Client: The target is an XRE family transcriptional regulator from Microbacteriaceae.

Target sequence: MRVNKQGAQVATLAVNENNLERIRAGRTIKDFAAELSVDASTVSRLVSGKAEPGPRIIAALLDTYPYPFDYFFRVTDAA

Starting minibinder: MNREEVIQSLLAKFSAIIAKNMKELAENQPDGSGKIPDDGFLDFVEEQVEGIKNDPDFKNAKELSADDKYMITLKSIEFMHQLYKKYRKN

Consultant: All structures and outcomes here are computed rather than measured, so real binding may differ.

Client: Would replacing the binder's Asp38 with Lys make it better?

Consultant: Probably, yes, by a wide margin. Asp38, in helix 2, sits near the target's similarly charged Asp63. Lys removes that likely repulsion, rests against target Ser37, and hydrogen-bonds to Thr64 and the Glu35 backbone. This becomes the working design.

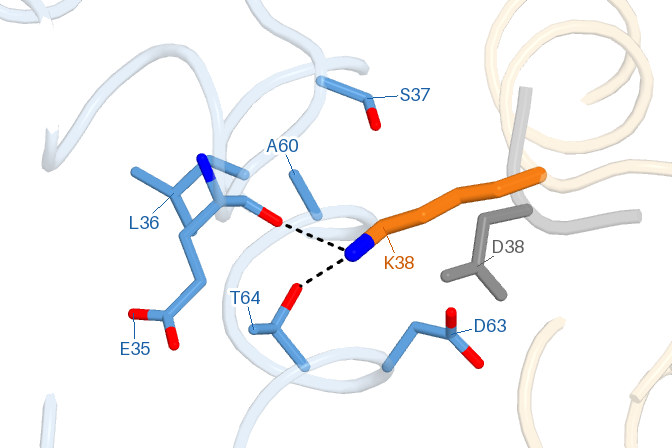
Asp38 to Lys, old side chain gray and new orange, with target residues including Glu35, Asp63 and Thr64 in blue. Each close-up shows one of several predicted models, with close polar atoms joined by dashes; the text counts only contacts that most of the models share.

Client: Characterise the outcome of Lys38 to Thr with Arg88 to Lys.

Consultant: Predicted binding is about unchanged, so the working design stays. In the binder's loop, Lys88 preserves the salt bridge to target Asp63. Thr38 loses lysine's hydrogen bonds, suggesting that shedding the negative charge matters more than making them.

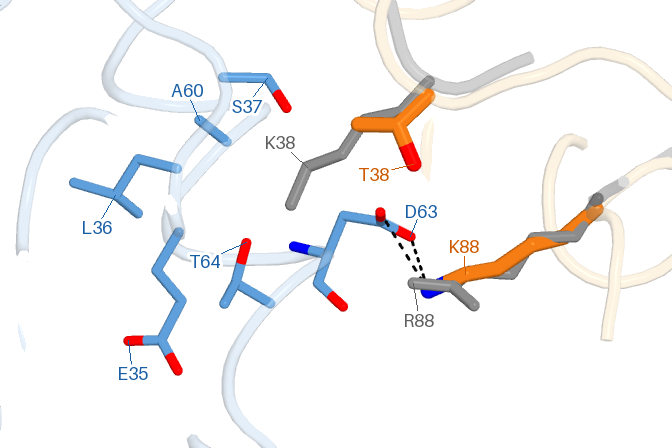
Lys38 to Thr and Arg88 to Lys, with target Ser37, Asp63 and Thr64.

Client: Does Glu46 to Tyr gain or lose affinity?

Consultant: It loses predicted affinity. Tyr still lies against target Arg56, but cannot form glutamate's salt bridge, which probably explains the drop.

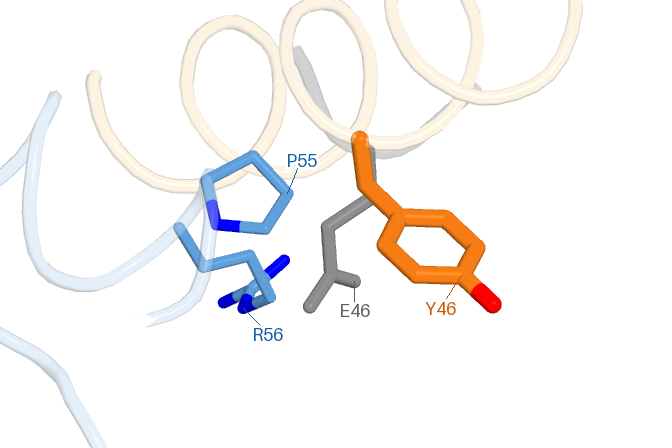
Glu46 to Tyr, with target Pro55 and Arg56.

Client: True or false: Leu42 to Gln binds less well than the working design.

Consultant: True, far less well in the prediction. Leu42 nestles among target Ser37, Arg56, Ala59 and Ala60. Gln hydrogen-bonds to Arg56 and the Leu36 backbone but leaves Ser37 and Ala59. This patch apparently prefers hydrophobic packing.

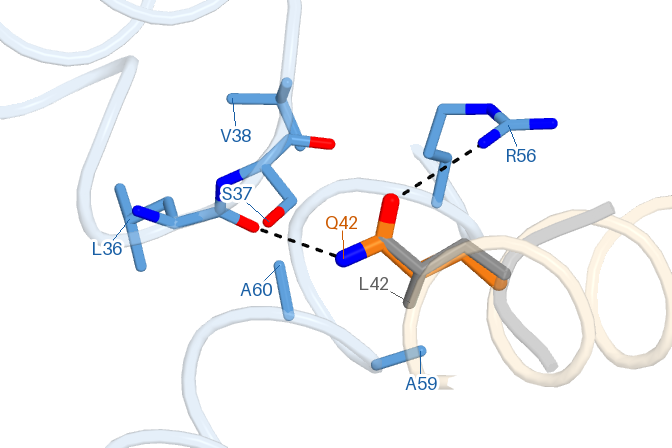
Leu42 to Gln, with target Leu36, Arg56, Ala59 and Ala60.

Client: Is Ile77 to Gly an upgrade or a downgrade?

Consultant: A large predicted downgrade. Ile77, in helix 4, covers target Pro55 and Ile58. Gly has no side chain to do so and may loosen the helix. The binder's Phe41, Leu74 and Glu78 also lose contacts.

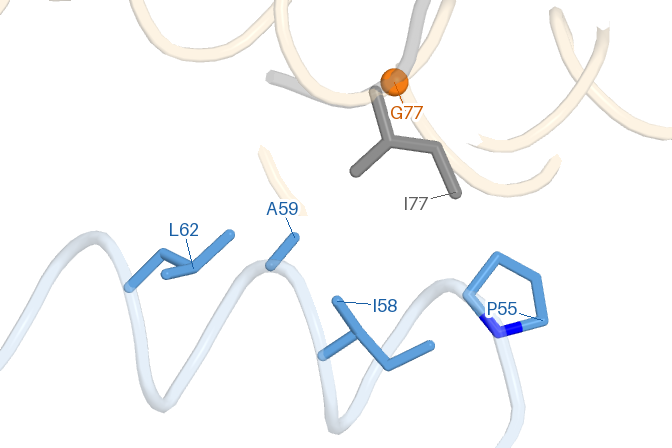
Ile77 to Gly, with target Pro55 and Ile58.

Client: Would you expect Val45 to Ala, Ile77 to Leu and Glu78 to Asn to help engagement?

Consultant: No, they are expected to hinder it greatly. Leu77 retains isoleucine's partners, but Ala45 loses target Pro55 and only grazes Ala59, while Asn78 scarcely reaches target Phe69. Thinner packing is plausible, though this round cannot single out a replacement.

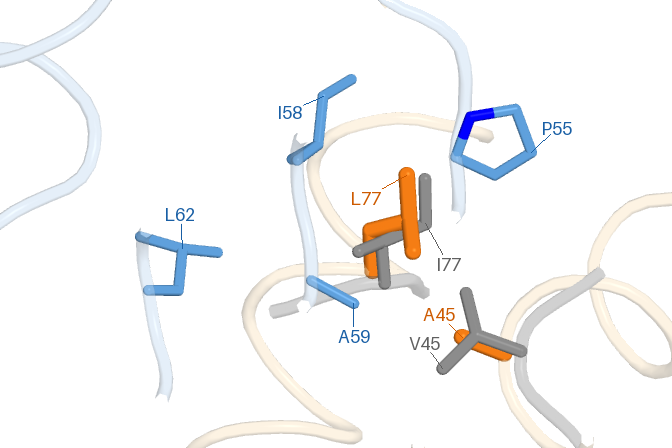
Ile77 to Leu and Val45 to Ala, with target Pro55, Ile58 and Ala59.

Client: Would Val45 to Ile make the binder better?

Consultant: Probably not; it looks far worse. Ile touches target Pro55 and Ala59 as Val does, while binder Lys38 loses its bond to target Glu35. These contacts hardly explain so large a drop; perhaps space is tight.

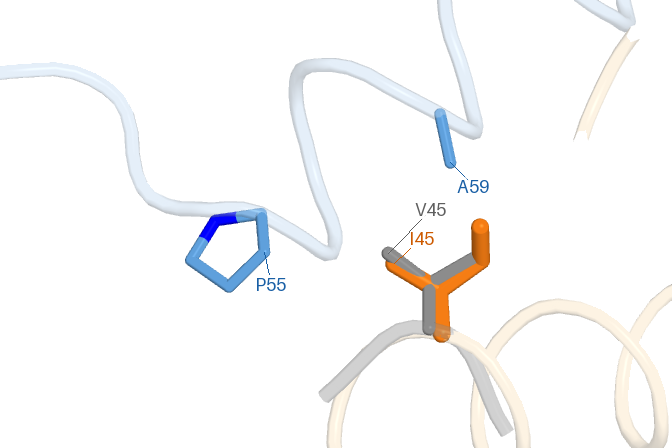
Val45 to Ile, with target Pro55 and Ala59.

Client: Characterise the outcome of Asp43 to Leu with Leu74 to Val.

Consultant: Modelled binding is severely impaired. Position 43 loses its salt bridge to target Arg56, although binder Asp39 forms one instead. The shorter Val74 keeps target Phe69 but misses Leu13. Either replacement could contribute.

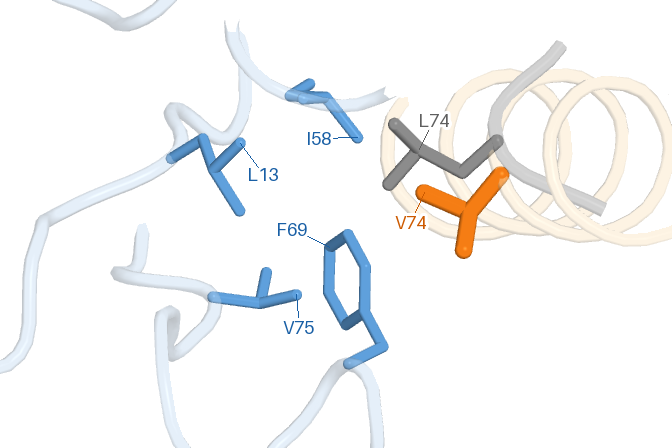
Leu74 to Val, with target Leu13 and Phe69.

Client: Tell me whether Asp43 to Glu gains or loses affinity.

Consultant: Neither; computed affinity is about level, and Asp43 stays. Glu only brushes target Arg56, and binder Asp39 again takes over the salt bridge. That hints, without proof, that Val74 is the costlier part of the previous round.

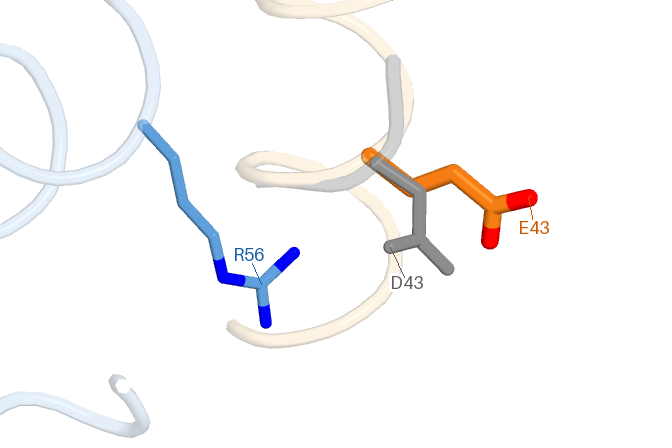
Asp43 to Glu, with target Arg56.

Client: True or false: Phe41 to Leu, Leu74 to Phe and Glu78 to Asp together weaken binding.

Consultant: True, predicted binding falls sharply. Position 41 shifts from target Ala59 to Asp63, and Asp78 loses target Phe69. Phe74 adds target Val75, but binder Asp67 and Tyr70 lose contacts. The larger ring may disturb its neighbours, though its effect is not isolated.

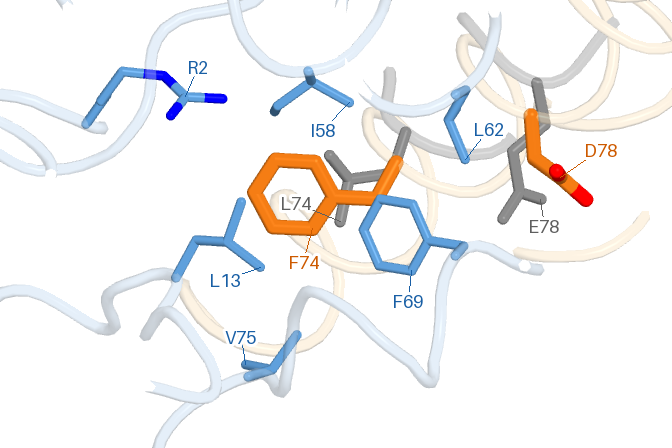
Leu74 to Phe and Glu78 to Asp, with target Leu13, Phe69 and Val75.

Client: Is Lys38 to Tyr with Leu74 to Trp and Ile77 to Gln an upgrade or a downgrade?

Consultant: A steep predicted downgrade. The binder cannot be placed reliably, so its new contacts are unknown. Extra bulk by target Leu13 and Phe69, or polarity by Pro55 and Ile58, might suit those hydrophobic patches poorly.

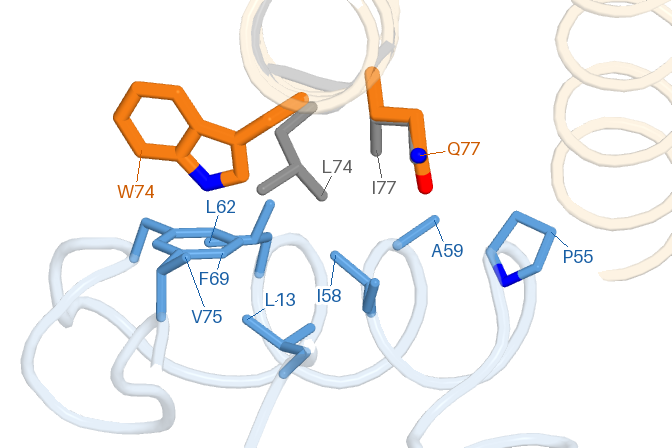
Leu74 to Trp and Ile77 to Gln, overlaid on the working design's pose, with target Leu13, Pro55, Ile58 and Phe69.

Client: Would you expect Lys38 to Phe, Tyr70 to Lys and Leu74 to Ala to help?

Consultant: No, modelled engagement is far poorer. Phe38 trades hydrogen bonds for packing. Lys70 turns tyrosine's hydrogen bond with target Glu52 into a salt bridge, but both Lys70 and Ala74 let go of target Leu13. Uncovering that hydrophobic residue may contribute.

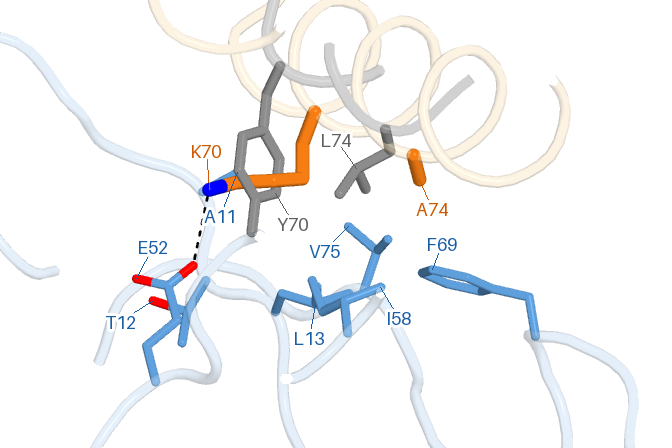
Tyr70 to Lys and Leu74 to Ala, with target Leu13, Glu52 and Phe69.

Client: Would Asp39 to Gln with Asp67 to Lys make the binder better?

Consultant: Probably, yes. Asp39 only skims target Ser37 and Arg56, whereas Gln hydrogen-bonds to both. Asp67 sits near the target's negative Asp77, and Lys turns that likely repulsion into a salt bridge. Either could outweigh the lost backbone bonds to target Ala11 and Glu35. Both replacements join the working design.

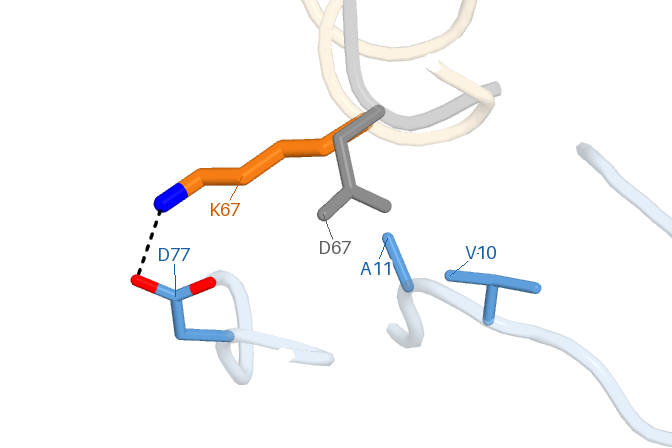
Asp67 to Lys, with target Ala11 and Asp77.

Client: Characterise the outcome of Val49 to Phe with Tyr70 to Val.

Consultant: Predicted binding is essentially unchanged, and neither is kept. Phe49 meets target Pro55 as valine does. Val70 keeps target Val75 but gives up Ala11, Leu13 and the Glu52 hydrogen bond, so tyrosine may be dispensable.

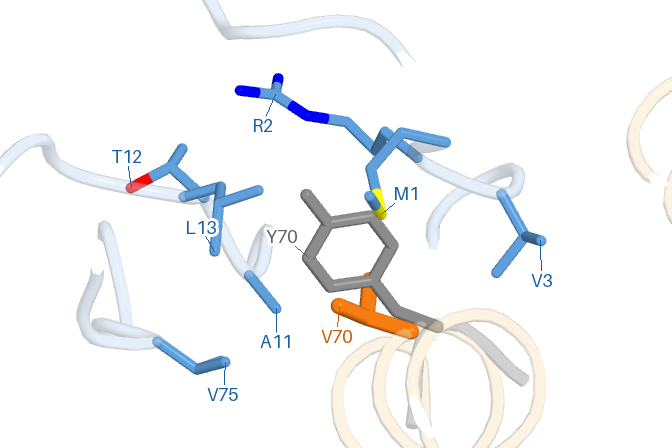
Tyr70 to Val, with target Ala11, Leu13 and Val75.

Client: Do Gln39 to Ala, Tyr70 to Leu and Glu78 to Val together gain or lose affinity?

Consultant: They gain predicted affinity, and all enter the working design. Val78 settles against target Phe69, which Glu78 by now only grazes. Leu70 covers target Ala11, Thr12 and Val75, leaving Leu13 and Glu52. Ala39 drops glutamine's hydrogen bonds, while binder Lys38 regains target Glu35. Better hydrophobic packing may be responsible, but the credit belongs to the set.

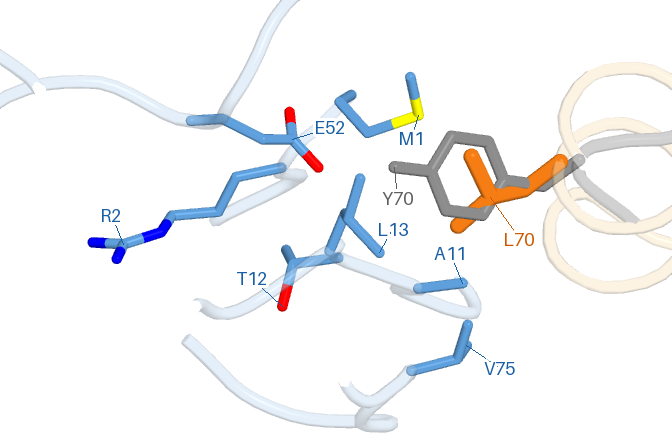
Tyr70 to Leu, with target Ala11, Thr12 and Val75.

Client: True or false: Val49 to Phe alone binds less well than the working design.

Consultant: False; it is predicted to bind about as well. Either side chain leans on target Pro55, and the ring finds no new partner. Val49 stays.

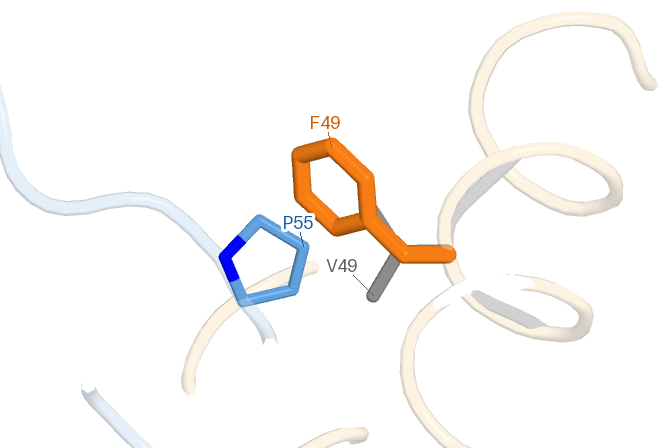
Val49 to Phe, with target Pro55.

Client: Which design ranks highest overall?

Consultant: The one carrying Lys38, Ala39, Lys67, Leu70 and Val78. It is predicted to bind far better than the start, with a confidently modelled interface.

Its sequence: MNREEVIQSLLAKFSAIIAKNMKELAENQPDGSGKIPKAGFLDFVEEQVEGIKNDPDFKNAKELSAKDKLMITLKSIVFMHQLYKKYRKN

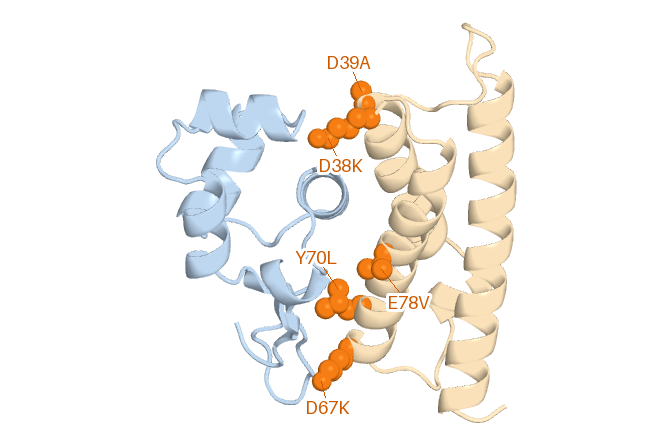
The whole final complex, target pale blue and binder pale orange, with side chains that differ from the start as orange spheres.

Client: What does this target want from a binder?

Consultant: The predictions favor closely fitted hydrophobic side chains at the centre. On helix 2, that means Leu42 against target Ala59 and Ala60, and Val45 against Pro55 and Ala59. On helix 4, it means Ile77 against target Pro55 and Ile58, and probably Leu74 against Leu13 and Phe69, though position 74 never changes alone. Leu70 and Val78 extend that surface.

Around it, they favor complementing the target's charges: Glu46 facing target Arg56, Arg or Lys at 88 facing target Asp63, and no acid at 38 or, less certainly, 67. Lys67's salt bridge is absent from the final model, so relieving repulsion may matter more there too.

Binder positions 39, 49 and 70 appear more forgiving. The predictions argue against a polar residue at 42, extra bulk at 45, losing the charge at 46, removing the side chain at 77 and, tentatively, resizing 74.